The target is a ThuA-like domain-containing protein from Puniceicoccales. Its binding site is a surface of loops and strands, rich in aromatic side chains and histidines.

Target sequence: MNGNMSQNALIFYGGWSGHSPDVIARRFADSLTGNDYDVELCEGLDCLDEAERLAEFDLIIPCVTMAELSAERESALTQAIHNGTGLAGTHGAGDAFRGALNYCHMMGGQFVSHPHVGDYTVRVTQAEHALTADLPQQFNYNSEQYYLHVDPGNDVLLATDYHYEGKTINMPVAWTKNWGIGKVFYCALGHKPEEYDEHLHVWNFIVDGALWAARKPV

Starting design, a 70-residue minibinder: SAERVREAIRANEEIHDALDRILDELYAIERDLGGFNPHISRALDTTQVTQYKVEVVIAALERLLAELEQ

This is the structural model for those sequences.
């Protein structure tokens, strides 16, 4: 055995090709393998058919946008997290399963639109949090600026100002929450894979968030 | 019948490529507008959903082709 009880992760990917779900899934797999995880990659949703097996993973990462999620698969996924498996997602994972209300409740948000595409500023909202300690207090980003409907109970880590009809809206960009005893991490940044190369601090934050969410050895 | 399935796949792939070009233009328009516009937002989302539906059609036809060529 590679030293001790290795952590394990499931990454499933699919849905709309515009977010390069296979590339993002492999990027996660490479980073987690570098953190001593045993990683299973699943193309599509068939891995969700075995509910008891899902509960054995320490971390699950959906790299999916706009796919259909059956009630049975939604139940299996949300129950695994509720019982202690960690969940981490980026960008398109906030739009993975439109109308899957339990999934959206668990994730802590639902994509609505990206009313601005271009330059915007992202700010750290909790400077003393372990996940944000290594981030700049604010940084510029150029991409889709997501407008989200979000869980008011989220612990917001990153936010951005969105200006609409004379109002400034403080839009969450990244957050954590619990789902039962499972931990959930989401970051909206990263429309295209090369954005993570251009903003390596964002990718490092996302990987740290996934590792934070993962169930820990007892 | 396999050749007809291949022709349908190719036709959908051409639509997929055209939707890529449409998305490029819609993103460029959105950048030029510099702020929220409900019409461009609707066009972008609908075009993305359409492209996903085309991908679903291609996947279904590819499964059919595999059955026909077993």
């Amino acid at each position: 055995m590679n030293g001790n009880m290795s952590q394990n992760a499931l990454i499933f990917y699919g849905g709309w090709s515009g977010h390069s779900p296979d590339v993002i899934a492999r990027r996660f797999a490479d980073s987690l393998t570098g953190n001593d995880y045993d990683v299973e990659l699943c193309e599509g949703l068939d891995c969700l058919d075995e509910a008891e097996r899902l509960a054995e993973f320490d971390l699950i990462i959906p790299c999916v946008t706009m796919a259909e999620l059956s009630a049975e698969r939604e139940s299996a996924l949300t129950q695994a997290i509720h019982n202690g498996t960690g969940l981490a997602g980026t960008h398109g994972a906030g739009d993975a399963f439109r109308g899957a209300l339990n999934y959206c409740h668990m994730m802590g948000g639902q994509f609505v639109s990206h009313p601005h595409v271009g330059d915007y500023t992202v700010r750290v909202t909790q400077a003393e949090h372990a996940l944000t300690a290594d981030l700049p207090q604010q940084f510029n980003y150029n991409s889709e600026q997501y407008y989200l409907h979000v869980d008011p109970g989220n612990d917001v880590l990153l936010a951005t100002d969105y200006h609409y009809e004379g109002k400034t809206i403080n839009m969450p960009v990244a957050w954590t929450k619990n789902w039962g005893i499972g931990k959930v991490f989401y970051c909206a940044l990263g429309h295209k894979p090369e954005e993570y190369d251009e903003h390596l601090h964002v990718w490092n934050f996302i990987v740290d968030g996934a590792l934070w969410a993962a169930r820990k050895p007892v | 019948s396999a050749e007809r399935v291949r022709e349908a796949i190719r036709a959908n792939e051409e639509i997929h490529d055209a939707l890529d070009r449409i998305l490029d233009e819609l993103y460029a328009i959105e950048r030029d507008l510099g702020g929220f516009n409900p019409h461009i937002s609707r066009a972008l989302d609908t075009t993305q959903v359409t492209q996903y539906k085309v991908e679903v059609v291609i996947a279904a036809l590819e499964r059919l082709l595999a059955e026909l060529e077993q």

None of these binders was made or tested, so every structure and binding effect is a prediction.

The starting binder met the target with two helices and the loop between them. On helix 1, Y27, E30 and R31 gathered around target V117. Loop residue F36 lay against target P115 and Y164. On helix 2, D45 paired with target R98, while Q48, Q51, Y52 and E55 covered the target's G15–S17 loop. This design was the first current lead, the one each variant was built on and compared with until something replaced it.

The first variant, Y27K in helix 1, had weaker predicted binding. The tyrosine had rested against target H114, V117 and E144 and hydrogen-bonded to E144. Lysine made a salt bridge to E144 but gave up that packing. Binder E30 also shifted from target V117 to P115, and binder F36 lost its backbone hydrogen bond to P115. The charge pair apparently could not replace a broad ring, and the current lead stood.

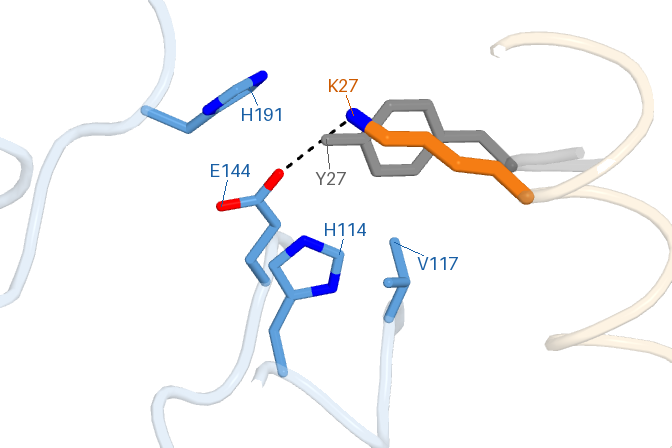
Y27K beside target H114, V117 and E144, with the old side chain gray, the new one orange and target residues blue. The close-ups each come from a single predicted structure, whose polar contacts are dashed; some don't hold up in repeat predictions, and the text doesn't count them.

Combining G35I in the loop with Q48Y, Y52W and E55T in helix 2 was expected to hurt binding greatly. Binder Q48, Y52 and E55 had all engaged the target's G15–S17 loop, while G35 had grazed target P115. The variant could not be placed reliably on the target. Crowding around target W16 or reduced flexibility in the binder's loop might explain this, but no single edit could be blamed.

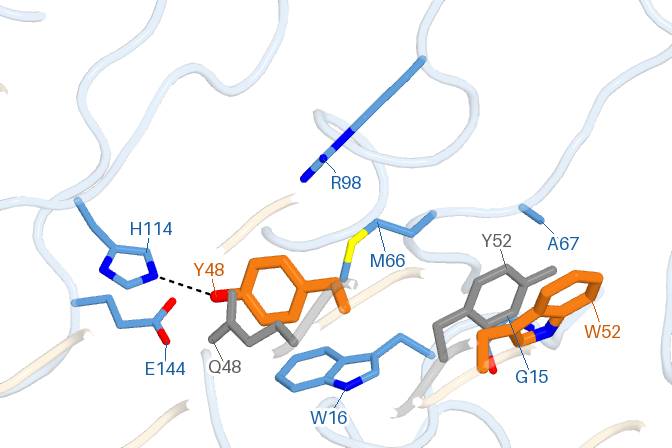
Y52W and Q48Y near target G15, W16, M66 and H114.

A variant with E30H in helix 1, G35V and F36I in the loop, and L44N in helix 2 badly underperformed in silico. The original residues had faced the target's H114–V117 stretch, although G35 and L44 only brushed it. No trustworthy binding arrangement emerged. Valine and isoleucine branch close to the backbone, so together they may have strained the loop.

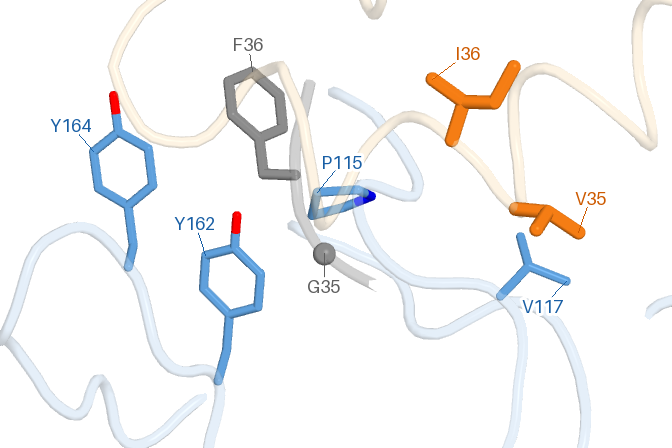
F36I and G35V, overlaid on the earlier design's pose, near target P115, V117, Y162 and Y164.

With E30I and R31E in helix 1 and Y52F and E55Q in helix 2, predicted binding was far weaker. These edits altered the charges beside target V117, removed the hydroxyl from the ring lying on target G15 and W16, and neutralized the hydrogen-bond partner of target S17. The modelled complex was too uncertain to show which change mattered.

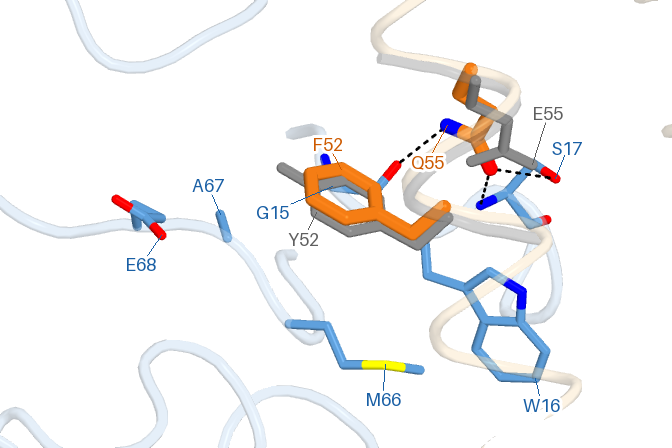
Y52F and E55Q near target G15, W16, S17 and M66.

The loop edit F36L was predicted to boost binding. Leucine kept the backbone hydrogen bond to target P115 and the packing against target Y164, but lacked phenylalanine's packing against P115. A smaller nonpolar side chain could evidently serve here, though the contacts did not explain the gain. This variant became the current lead.

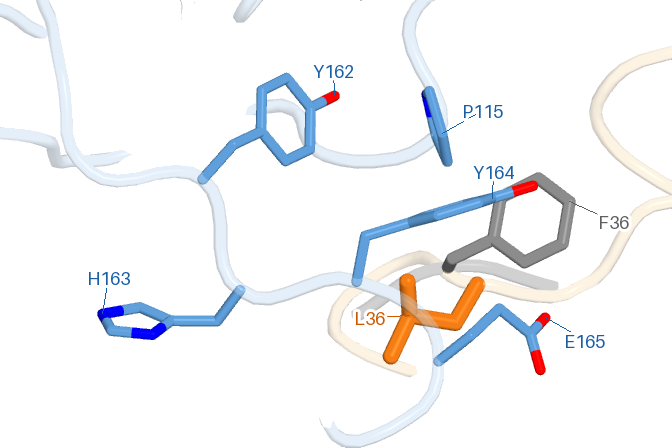
F36L beside target P115, Y162 and Y164.

E30A, in helix 1, left predicted binding about the same. Glutamate had lain against target P115 and V117, whereas alanine reached only V117. This suggested that the charge and extra length contributed little overall. The edit was not carried forward.

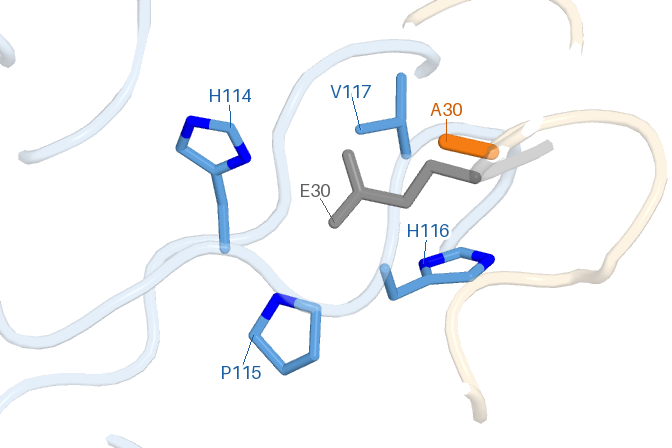
E30A beside target H114, P115, H116 and V117.

Next came L23Y and R31M in helix 1, L36W in the loop and Q48F in helix 2, together predicted to diminish binding sharply. Binder L23 had skimmed target W16, and R31, L36 and Q48 had leaned on target V117, Y164 and W16, respectively. The added rings may have been too bulky, but without a dependable model of the complex that remained a guess.

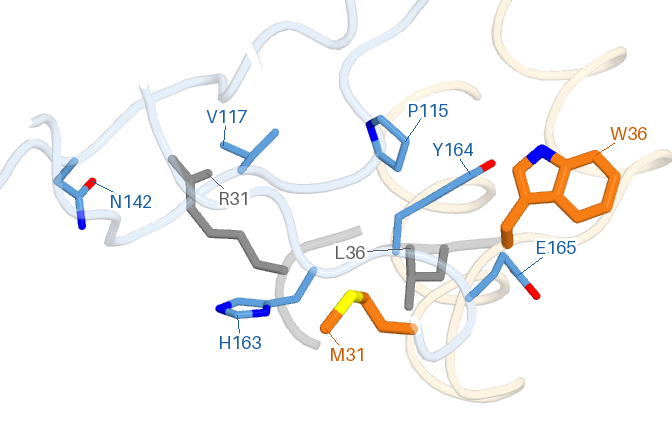
L36W and R31M near target P115, V117, N142 and Y164.

D45N, in helix 2, was expected to hurt. Aspartate had formed a salt bridge with target R98, and asparagine retained only a hydrogen bond. Because the two side chains are nearly the same size and shape, the comparison pointed to the negative charge as the useful feature. The current lead kept D45.

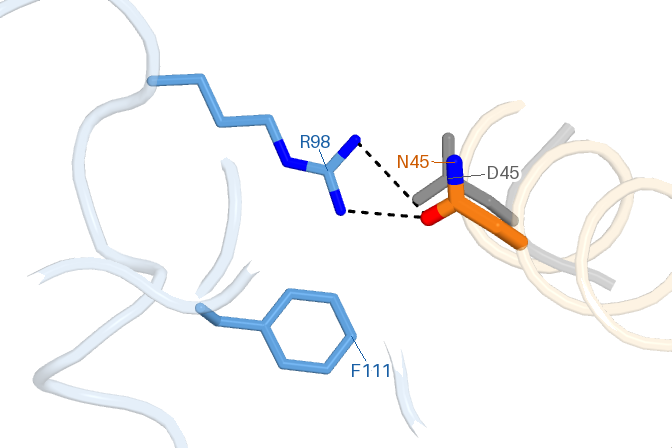
D45N beside target R98 and F111.

Predicted binding was much weaker for a variant carrying E30Y and R31L in helix 1 and Q48W and Q51V in helix 2. The helix 1 pair had touched target V117, and the glutamines had engaged target W16. No credible bound position was found. Valine's side chain cannot make the hydrogen bond that Q51 had made, which was one possible cause among several.

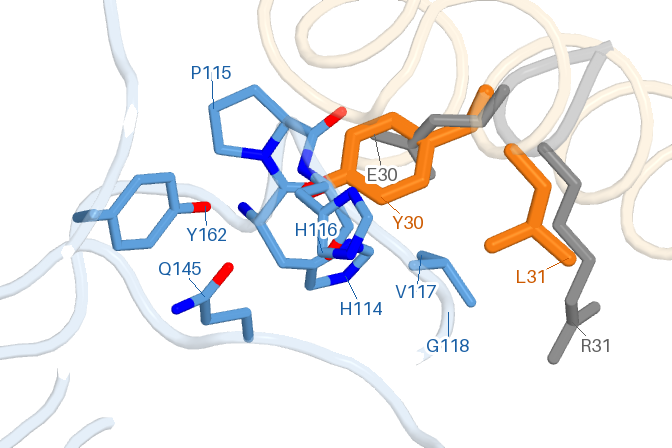
E30Y and R31L, overlaid on the earlier design's pose, near target P115, H116 and V117.

The helix 2 edit V49H underperformed the current lead in silico. Both valine and histidine sat against target M66, so the contacts alone did not account for the difference. Plausibly, methionine's greasy side chain was better matched by a compact nonpolar neighbour than by a larger, polar ring.

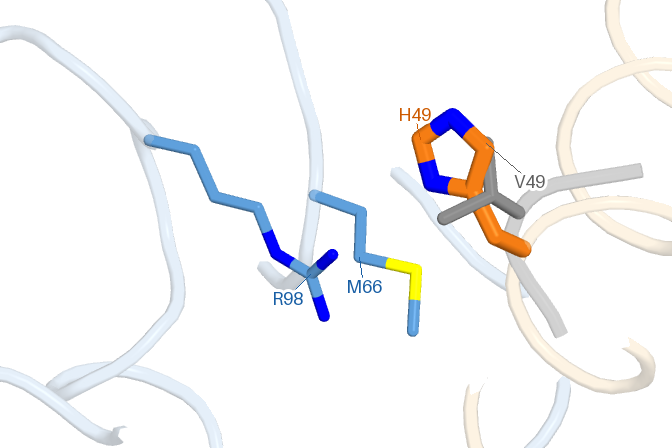
V49H beside target M66 and R98.

A variant with D17S and E30A in helix 1, L36F in the loop and P38M in helix 2 outperformed the current lead in silico by a wide margin. The restored phenylalanine nestled among target P115, Y147, Y162 and Y164, where leucine had packed only against Y164. M38 reached target P115, whereas proline had made no lasting contact. The backbone hydrogen bond to P115 passed from binder position 36 to N37, and binder S41 and Q48 gained hydrogen bonds to target H114, with S41 bonding to its backbone. A30 kept only the contact with target V117, and position 17 had no steady partner before or after.

The binder's loop and nearby helix seemed to have settled more snugly around target H114 and P115. Since leucine had earlier beaten phenylalanine, the value of F36 may have depended on its neighbours, but this variant could not apportion credit. All four edits passed into the new current lead.

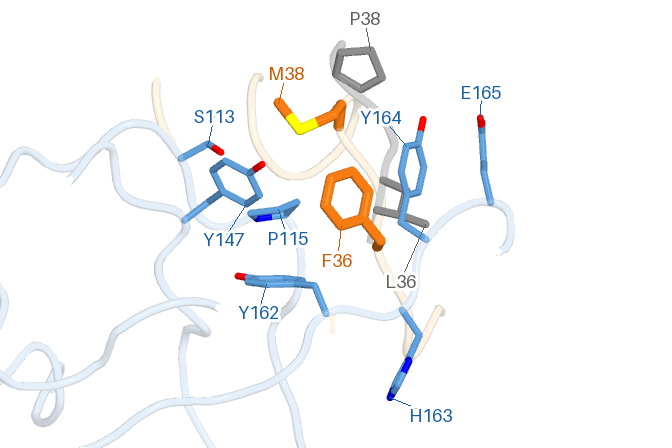
L36F and P38M near target P115, Y147, Y162 and Y164.

M38P, which returned proline to helix 2, was predicted to diminish binding. The packing against target P115 disappeared, and proline offered nothing in its place. Tested alone, this edit showed that methionine contributed in the current lead, probably through that contact. M38 stayed.

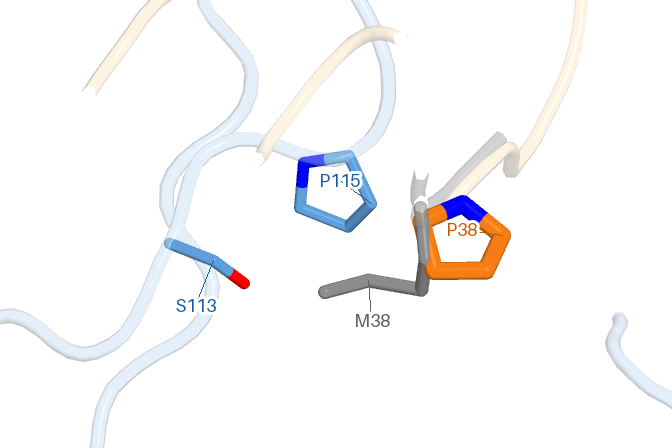
M38P beside target S113 and P115.

Joining M38P with N12F in helix 1 and I40L and L44I in helix 2 made predicted binding far weaker. Position 38 again let go of target P115, and I44 only grazed target H114, against which leucine had packed. Binder F36 lost target Y147, and the hydrogen bonds from binder N37 and S41 vanished, although Q48 gained a backbone hydrogen bond with target W16. Positions 12 and 40 had no steady target contact in either form. The drop exceeded that for M38P alone, implicating the added edits without singling one out.

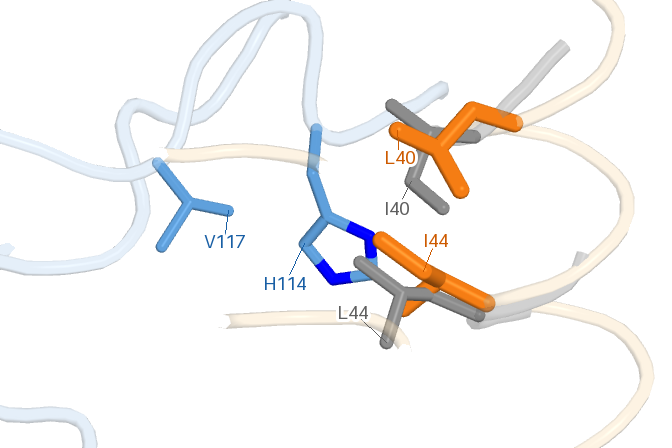
L44I and I40L near target H114 and V117.

In helix 1, A30V was expected to hurt binding. Valine touched target H116 as well as V117, and binder Y27 gained packing against target H114. However, binder F36 lost target Y147 and Y162, and N37 lost its backbone hydrogen bond to target P115. The branched side chain may have nudged the binder's loop out of place, paying for a local gain with losses elsewhere. A30 was retained.

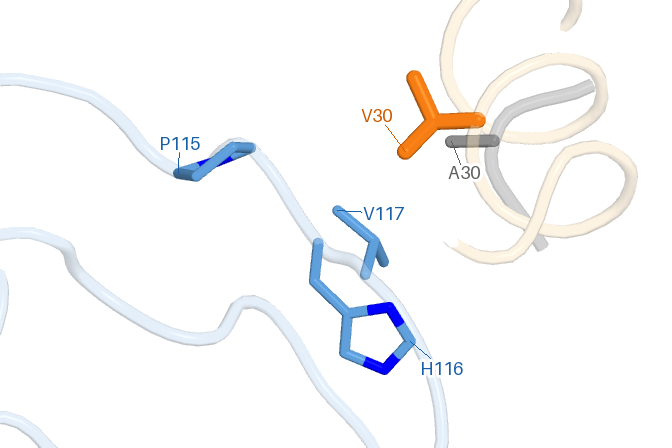
A30V beside target P115, H116 and V117.

Q51D, in helix 2, was predicted to diminish binding severely. Glutamine had hydrogen-bonded to target W16, and with aspartate the binder had no well-defined position on the target. Aspartate is shorter and negatively charged, so it may have fallen short of W16 or brought an unwelcome charge into the interface. The edit was discarded.

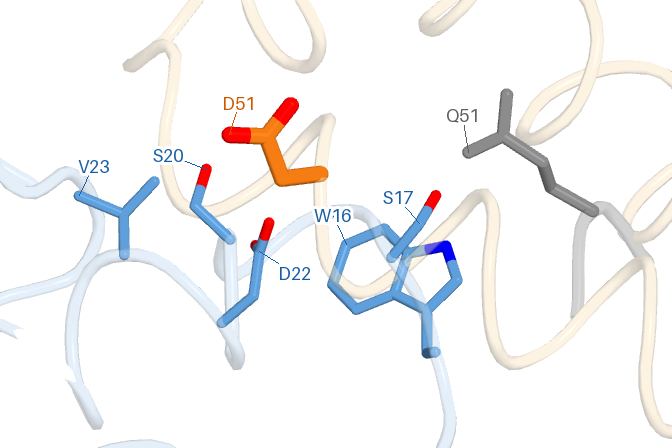
Q51D, overlaid on the earlier design's pose, near target W16, S17 and D22.

The best design overall was the variant made with D17S, E30A, L36F and P38M. Because L36F undid F36L, it differed from the start only by D17S, E30A and P38M, yet its predicted binding was far stronger and its interface was modelled with confidence.

Final sequence: SAERVREAIRANEEIHSALDRILDELYAIARDLGGFNMHISRALDTTQVTQYKVEVVIAALERLLAELEQ

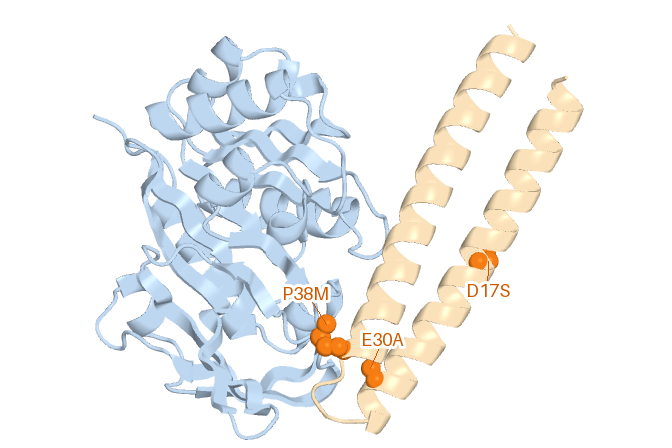
The whole final complex, with the target pale blue, the binder pale orange and side chains that differ from the start as orange spheres.

The predictions favored a binder that fitted closely around target H114 and P115. Methionine at binder position 38 was preferred to proline, alongside hydrogen bonds from N37, S41 and Q48 and packing from L44. Position 36 suited a nonpolar side chain: leucine did better in the starting design, while phenylalanine reached the target's tyrosine cluster in the best one. At position 30 alanine sufficed, and valine was unfavorable.

Elsewhere, single edits favored tyrosine at binder position 27 against target V117 and E144, a negative charge at 45 opposite target R98, a small nonpolar residue at 49 against target M66, and especially glutamine at 51 for target W16. Binder Y52 and E55 completed the cover of the target's G15–S17 loop, though neither was edited alone. The predictions argued against lysine at 27, asparagine at 45, histidine at 49 and aspartate at 51. They also disfavored every variant that combined edits facing the target's G15–S17 loop with edits near its P115 and V117.